An antibody Fv against a DUF7336 protein

Our target is a DUF7336 domain-containing protein from Kiloniella laminariae: MRKVYILEHVQEFDEYREIVKTLGVFENEEKARKAIAKLKSMPEFTGSEDGFSISCTIVDNTGWLEGYGEG

We start from this antibody Fv: VH: QVQLVETGGGLVQPGGSLRLSCEASEIEIRYLRMTWVRQAPGKGLEWVSLIYGPRRRYLSDSLKGRFTVSRDNSKNTMNLEMNSLRAGDTAVYYCARLQYHGGAWFDVWGQGTTVTVSS VL: AIQLTQSPSSLSASVGDRVTITCQATHDIRGYVNWYQQKPGKAPKLLIYDASYLETGVPSRFSGSGFGTTFTFTISSLQPEDIATYFCHQGLDLIAIFGPGTKVEIK

Here is the predicted structure of the unmutated complex.
Amino acid sequence: MRKVYILEHVQEFDEYREIVKTLGVFENEEKARKAIAKLKSMPEFTGSEDGFSISCTIVDNTGWLEGYGEG
Amino acid sequence: QVQLVETGGGLVQPGGSLRLSCEASEIEIRYLRMTWVRQAPGKGLEWVSLIYGPRRRYLSDSLKGRFTVSRDNSKNTMNLEMNSLRAGDTAVYYCARLQYHGGAWFDVWGQGTTVTVSS
Amino acid sequence: AIQLTQSPSSLSASVGDRVTITCQATHDIRGYVNWYQQKPGKAPKLLIYDASYLETGVPSRFSGSGFGTTFTFTISSLQPEDIATYFCHQGLDLIAIFGPGTKVEIK
């Protein structure tokens, strides 16, 4: 199975509201980090570097997380 | 490859305090979802906390009010502040990186740091 | 809250044997079970994620399957270096729940 890396930026307004931008999909973590280096100086992201997120997923896989694992 | 190293463990008396740190290599910890997991001697694994993003901080219900999780971007560390320690907090404490597309799983673990709470 | 059980709690087998460990969840967790190996004195190591995907660098003798509430982890041909405790983990949400572990020993 082929892994890919997703770069997102999350802007949080409060506990329940956020905006997520999907910024790209990369073949490895290093390329995603290089993209952040270019993006973090842009006006849209200045002062919000903590909103960048790099994560891994599998090509052709679907799924989602549940909140508060309710019984 | 990303590596995680925990420090700050030691021997402490009941009611005492201790601060653990997890340092990440090769990637900025601010871009990751990071977790503390503990393991009492001879026992299984117990989730402690999760930190990510600008303000997302989660602690196990039984540890709220005594433990706090934080991140220091200048040192590239995740920290666990432990207060009012009890014998039941004796464990090896691991930090781990969380992946979360599809389900959630921990793909990188530190070696752990040992906390002993002795009366 | 979701709870996990594992069976057996321990087992002893010979080199080359097929070993099977079962993880049971109290609620439907779809395919979101992960399996970790923990050798004595060491940190856990991810082997299997999302029920059946093999982590990079993990030998092909390890496999997993299942959906819903019952999950199986298999070592097709036990090796001496496989002496460890094996844990399942539900990955349905961000709050991790672990099984109690299964200790595997060589006869």

Let's look at the site. The heavy chain meets the target strand around Ile54, the helix bearing Arg33 and Ile36, and several acidic residues, including Glu12, Glu49 and Asp50. The light chain covers Met1, Ile58 and the loop around Trp64.

Binder residues carry H: for heavy or L: for light and are numbered sequentially along each chain; target residues have no prefix. All structures and outcomes here come from computation, with nothing measured at the bench. Each trial modifies the incumbent, our best design so far, and is compared with it.

1. We begin with H:G53P/L:Y53D. H:Gly53 grazes Glu12 and Asp50, while L:Tyr53 rests against Met1 and Ile58. Predicted affinity decreases. The proline finds Phe52 and Ser53, but the aspartate only brushes Met1. A short, charged side chain probably suits that hydrophobic patch poorly, though either change could be responsible.

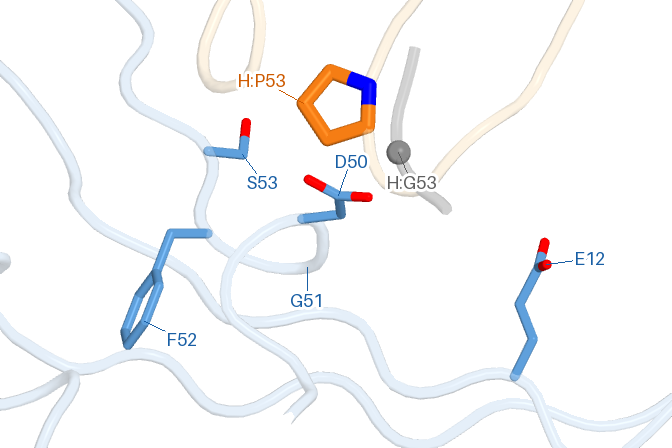
H:G53P near Glu12, Asp50, Phe52 and Ser53, with the old residue gray, the new one orange and the target blue. Each close-up shows one of several predicted models, with close polar atoms joined by dashes; the text counts only contacts that most of the models share.

2. H:Y31T replaces a CDR-H1 tyrosine that lies against Ile36, Glu49 and Phe52, hydrogen-bonds to Glu49 and pairs its backbone with Ile54. Predicted affinity decreases sharply. The variant cannot be placed reliably, but threonine is plausibly too small to fill the ring's space.

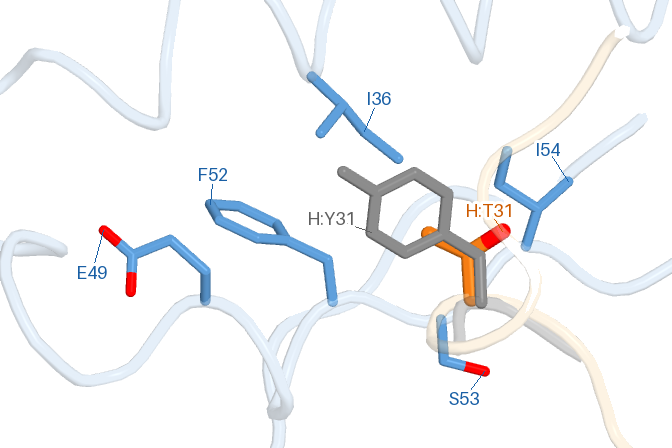
H:Y31T beside Ile36, Glu49 and Phe52.

3. In H:I27N/L:L92Q, the original isoleucine touches Arg33, and the leucine holds Glu66 through packing and a backbone hydrogen bond. The result is a large decrease in predicted affinity. Both replacements keep those contacts, so the cause may be indirect: H:Glu28 approaches the like-charged Glu49, and H:Tyr100 leaves Glu8, Ser53 and Ser55.

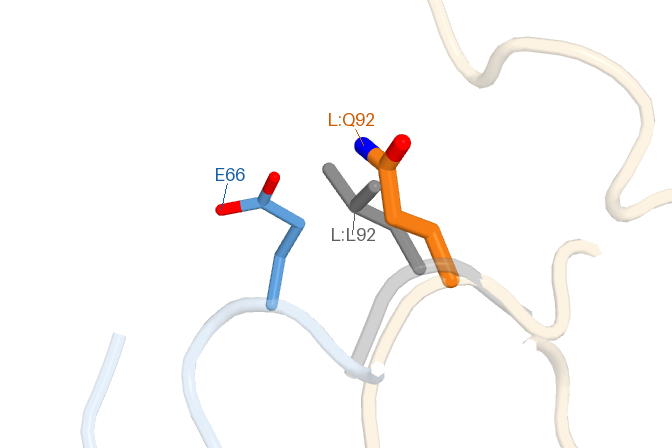
L:L92Q next to Glu66.

4. H:G53K/L:Y53F revisits the glycine near Glu12 and Asp50 and the tyrosine on Met1 and Ile58. Predicted affinity decreases steeply. The lysine forms a salt bridge with Glu18, and the phenylalanine preserves the packing. Both substitutions of H:Gly53 alter neighboring contacts, hinting that CDR-H2 prefers glycine here, although neither is tested alone.

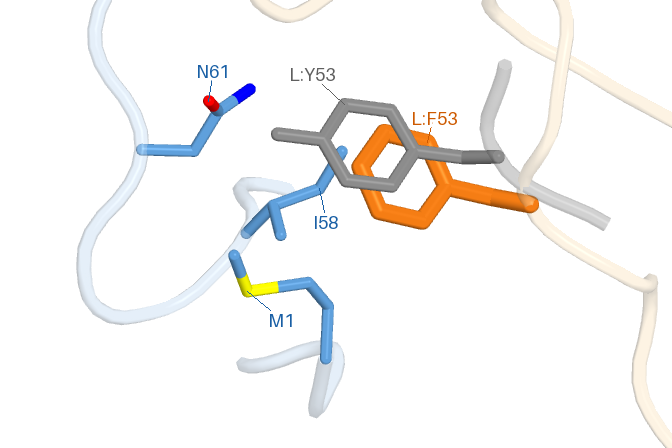
L:Y53F with Met1, Ile58 and Asn61.

5. Next door, H:P54A removes a proline nestled against Glu12, Asp50 and Gly51. Predicted affinity increases, and this becomes the incumbent. The alanine's backbone hydrogen-bonds to Glu12, and H:His101 gains bonds to Glu8 and Thr57. Proline lacks an amide hydrogen, so the likely benefit is a new donor facing a carboxylate.

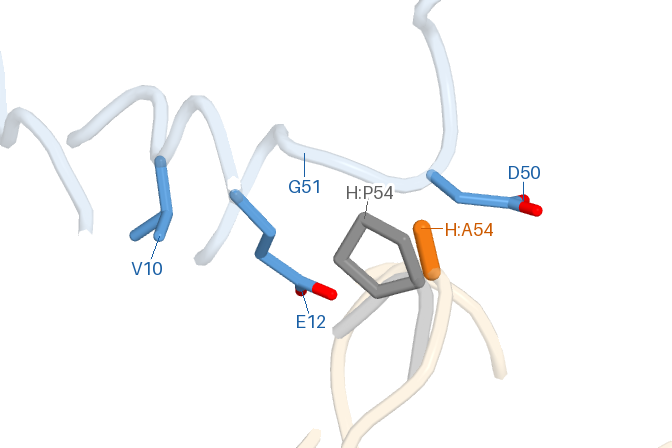
H:P54A among Val10, Glu12, Asp50 and Gly51.

6. H:Y31M/H:G103Q changes the tyrosine on Ile36, Glu49 and Phe52, plus a CDR-H3 glycine skimming Leu65. We see a large decrease in predicted affinity. Methionine retains Ile36 and the Ile54 backbone bond but loses Glu49 and Phe52, which probably matters; glutamine still only skims Leu65.

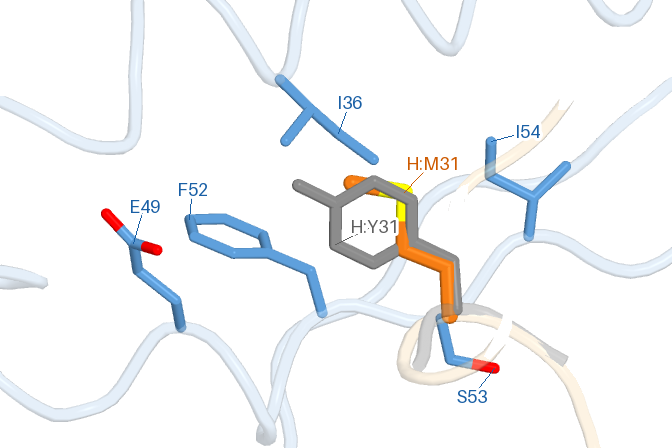
H:Y31M facing Ile36, Glu49, Phe52 and Ile54.

7. Now H:G103R alters just that glycine beside Leu65. Predicted affinity is essentially unchanged, so the incumbent stays. The arginine bonds to the Thr62 backbone, while H:Tyr100 trades Glu8, Ser53 and Ser55 for Leu65. Gains and losses may cancel, and this shift of H:Tyr100 need not be costly.

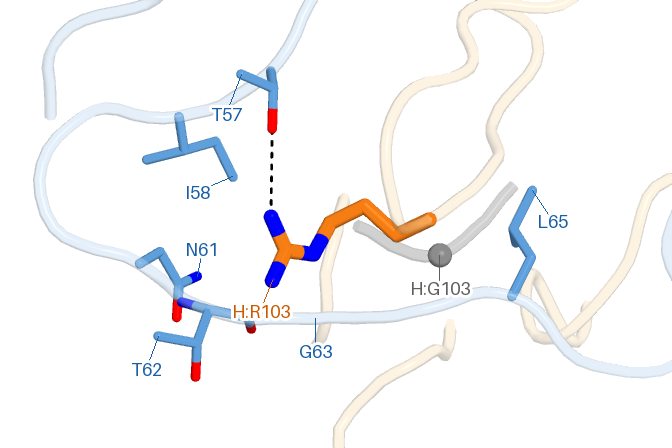
H:G103R near Thr62, Gly63 and Leu65.

8. With H:Y31E/H:Q99F, we replace the tyrosine bonded to Glu49 and a glutamine that touches Ser55 and bonds to the Cys56 backbone. Predicted affinity decreases greatly. The glutamate keeps Ile36 and Ile54 but loses Phe52 and Glu49, whose charge may repel it. The phenylalanine meets Tyr5, Ser55 and Cys56 without the hydrogen bond, so both changes could contribute.

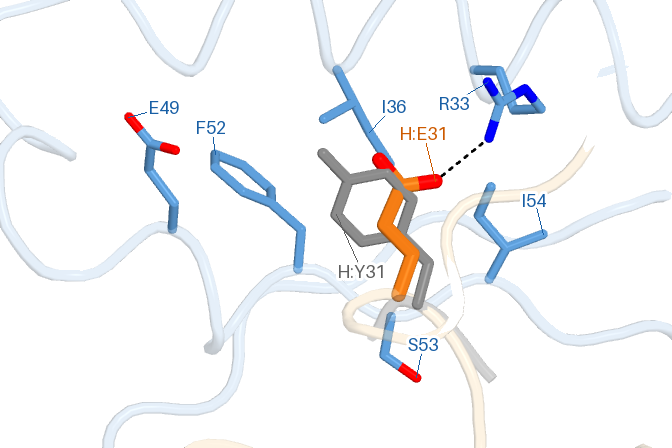
H:Y31E with Arg33, Ile36, Glu49 and Phe52.

9. H:Y31N/L:Y32M exchanges two tyrosines, the first on Ile36, Glu49 and Phe52, the second bonded to the Trp64 backbone. The decrease in predicted affinity is large. Asparagine bonds to the Phe52 backbone but loses Glu49, and methionine lies against Gly63 and Trp64. These contacts apparently cannot replace what the tyrosines supply.

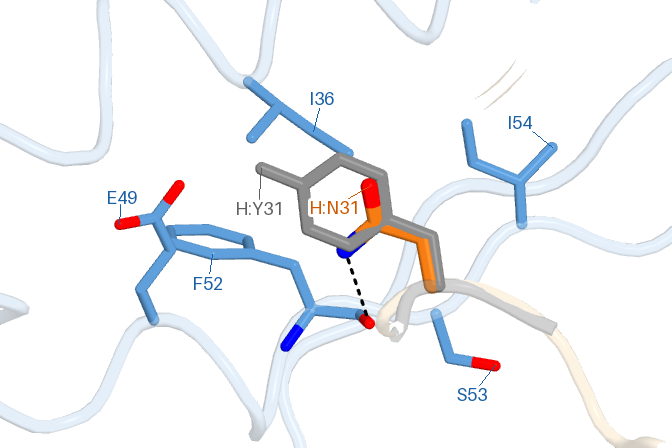
H:Y31N alongside Ile36, Phe52 and Ile54.

10. Consider H:E28L/H:R33K. In the incumbent, H:Glu28 forms a salt bridge with the target's Arg33, while H:Arg33 has no consistent partner. Predicted affinity decreases substantially. Leucine touches Arg33 but cannot pair with its charge, H:Ile27 loses its contact there, and the lysine grazes Ser53. The missing bridge is a plausible cause.

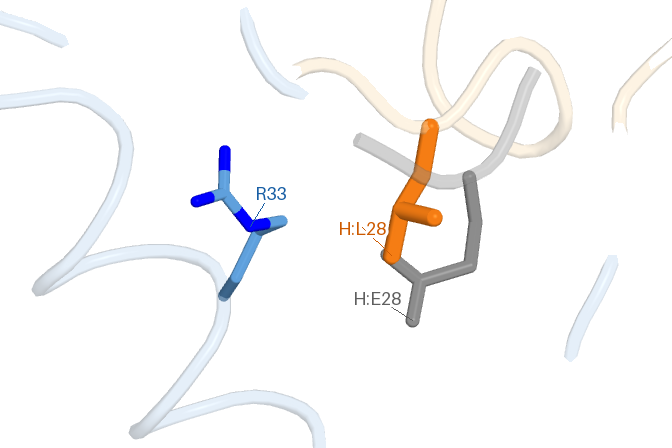
H:E28L beside the target's Arg33.

11. L:G31K/L:D93S changes a CDR-L1 glycine with no stable contact and a CDR-L3 aspartate that brushes Leu65 and Glu66. Predicted affinity increases, and we carry both forward. The lysine hydrogen-bonds to Asn61 and the Thr62 backbone, while the serine hardly engages the target. Both changes make the binder less negative near an acidic stretch, which may help.

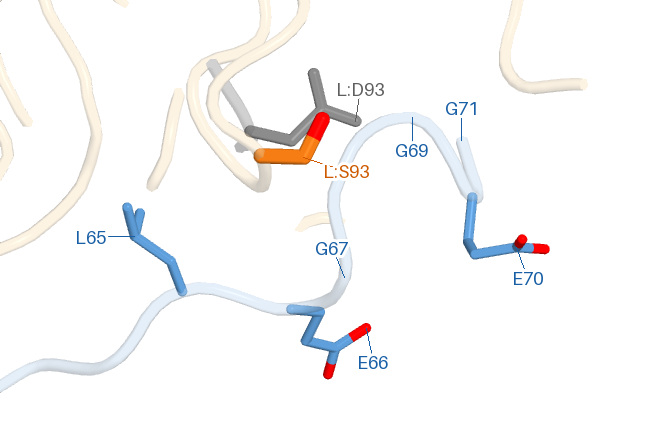
L:D93S near Leu65, Glu66, Gly67 and Glu70.

12. H:Y100E/L:L92M replaces a tyrosine that bonds to Glu8 and Ser53 and touches Ser55, along with the leucine on Glu66. Here predicted affinity decreases. Methionine preserves the leucine's contacts, whereas glutamate is left against Leu65. Lost contacts and repulsion from Glu8 are the likelier explanation.

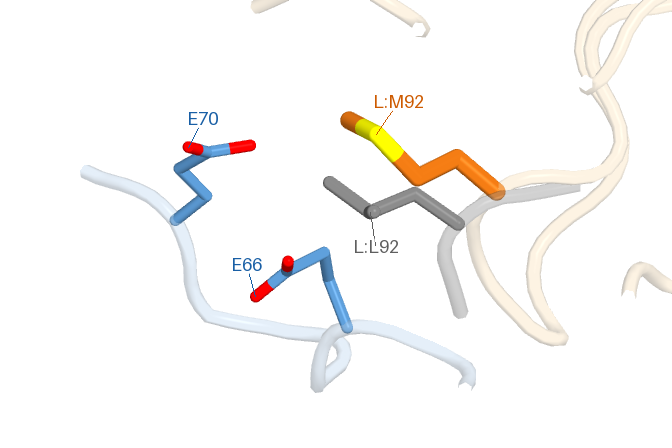
L:L92M with Glu66 and Glu70.

13. In H:R30K/H:A54K, the outgoing arginine bridges Glu49 and Asp50, and the alanine's backbone bonds to Glu12. The pair decreases predicted affinity. H:Lys54 keeps that backbone bond, but H:Lys30 reaches only Glu49. Arginine's broad guanidinium group seems better suited to spanning neighboring carboxylates.

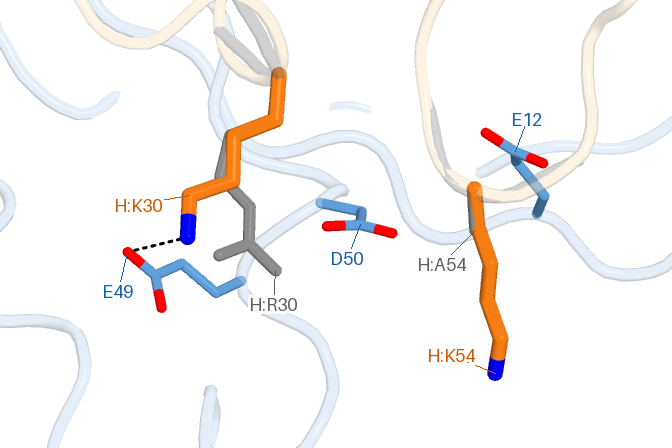
H:R30K/H:A54K with Glu12, Glu49 and Asp50.

14. H:Y31R/L:K31N swaps out the tyrosine against Ile36, Glu49 and Phe52 and the lysine bonded to Asn61 and Thr62. Predicted affinity decreases by a wide margin. No dependable arrangement emerges, so contacts cannot explain it, though trial 2 makes the missing tyrosine the main suspect.

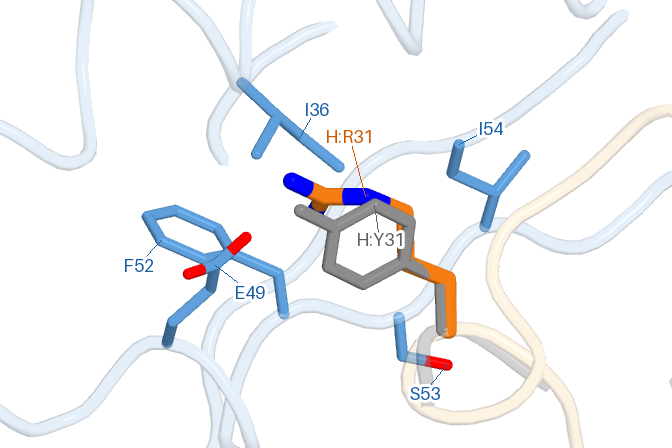
H:Y31R overlaid on the incumbent's pose, near Ile36, Glu49 and Phe52.

15. H:I27E/H:A54N alters an isoleucine now touching Glu29 and Arg33, and the alanine bonded to Glu12. We get a decrease in predicted affinity. Asparagine keeps the backbone bond, but the new glutamate sits against Glu29, and H:Glu28 loses Arg33 and nears Glu49. Charge repulsion is the probable cost.

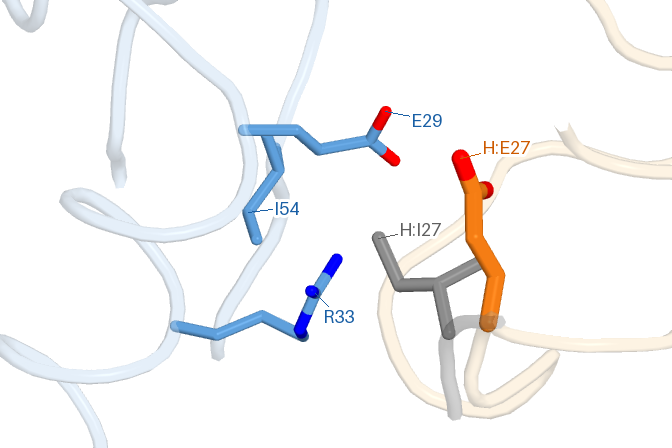
H:I27E next to Glu29 and Arg33.

16. L:Y32H/L:Y49V replaces the tyrosine bonded to the Trp64 backbone and a framework tyrosine on Ile58. Predicted affinity increases, giving a new incumbent. Histidine only brushes Gly63 and Trp64, while valine contacts both Met1 and Ile58. L:Leu54 gains a backbone pairing with Met1, and L:Tyr53 bonds to Asn61. Smaller side chains may let this surface settle closer, but we cannot separate their effects.

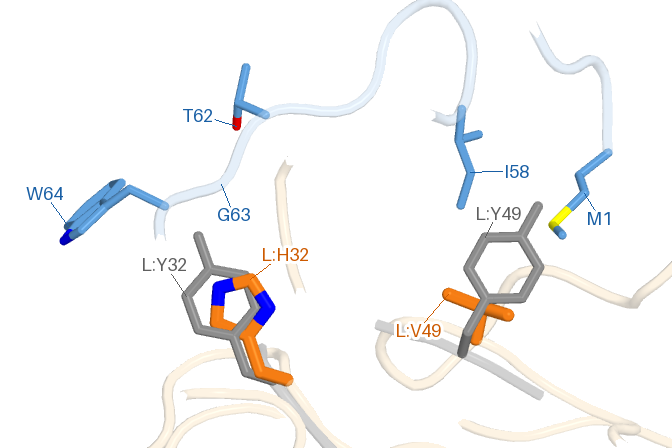
L:Y32H/L:Y49V with Met1, Ile58, Gly63 and Trp64.

17. H:R30K/H:R56H changes two arginines. The first bridges Glu49 and Asp50; the second bridges Glu18, touches Glu12 and bonds to the backbones of Asp14, Glu15 and Arg17. Predicted affinity decreases. Lysine again loses Asp50, and histidine makes just a hydrogen bond to Glu18, suggesting that arginine's reach and multiple donors matter.

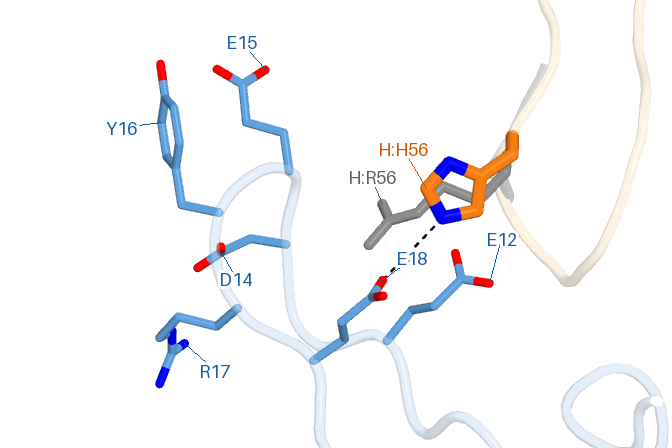
H:R56H beside Glu12, Asp14, Glu15, Arg17 and Glu18.

18. L:K31T removes the lysine bonded to Asn61 and Thr62. Predicted affinity holds about level, and we keep the incumbent. Threonine makes no lasting contact, while L:His32 picks up a bond to the Trp64 backbone. The lysine's bonds thus appear replaceable here, which cautions us against crediting them for trial 11.

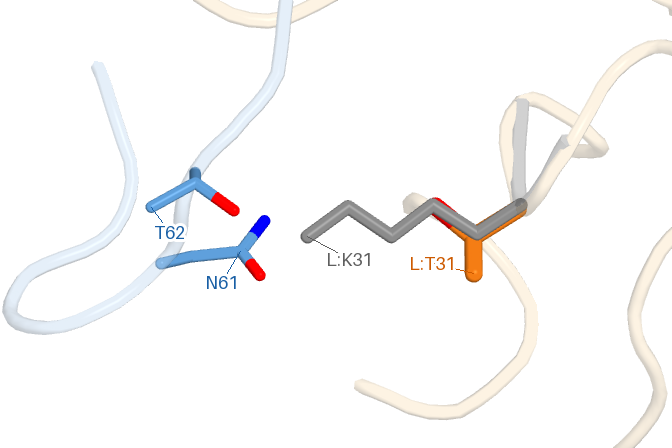
L:K31T near Asn61 and Thr62.

The best design is therefore the one from trial 16, carrying H:P54A/L:G31K/L:Y32H/L:Y49V/L:D93S, with a large increase in predicted affinity over the start. Here is its sequence: VH: QVQLVETGGGLVQPGGSLRLSCEASEIEIRYLRMTWVRQAPGKGLEWVSLIYGARRRYLSDSLKGRFTVSRDNSKNTMNLEMNSLRAGDTAVYYCARLQYHGGAWFDVWGQGTTVTVSS VL: AIQLTQSPSSLSASVGDRVTITCQATHDIRKHVNWYQQKPGKAPKLLIVDASYLETGVPSRFSGSGFGTTFTFTISSLQPEDIATYFCHQGLSLIAIFGPGTKVEIK

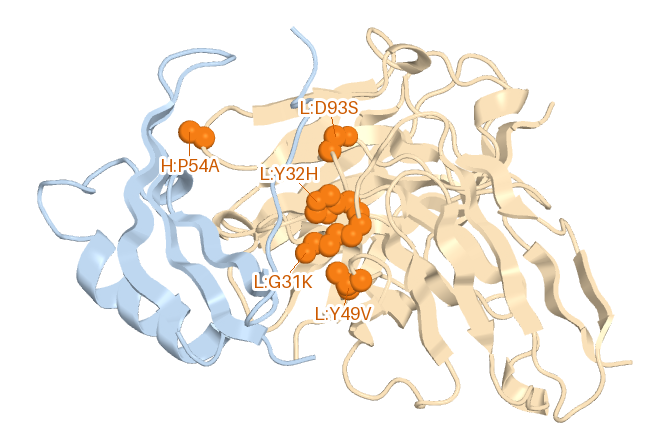
The final complex, with the target pale blue, the binder pale orange and side chains that differ from the start as orange spheres.

So what does this target want? The predictions most clearly favor H:Tyr31, with its ring on Ile36 and Phe52 and a hydrogen bond to Glu49. Every design lacking it fares far worse, although only threonine is tested alone. They also favor a backbone donor toward Glu12, as H:Ala54 provides.

The remaining preferences come from paired changes and are less certain. They point to arginine at H:30 and H:56 for the acidic patches, hydrophobic H:Ile27 and acidic H:Glu28 beside Arg33, and hydrogen-bonding H:Gln99 and H:Tyr100 along the strand. On the light chain, they favor compact L:Val49 and aromatic L:Tyr53 over Met1 and Ile58, together with L:His32 and neutral L:Ser93, while L:31 accepts lysine or threonine.

Finally, the predictions argue against adding acidic side chains near Glu8, Glu29, Glu49 or the Met1 and Ile58 patch, and suggest caution in replacing H:Gly53.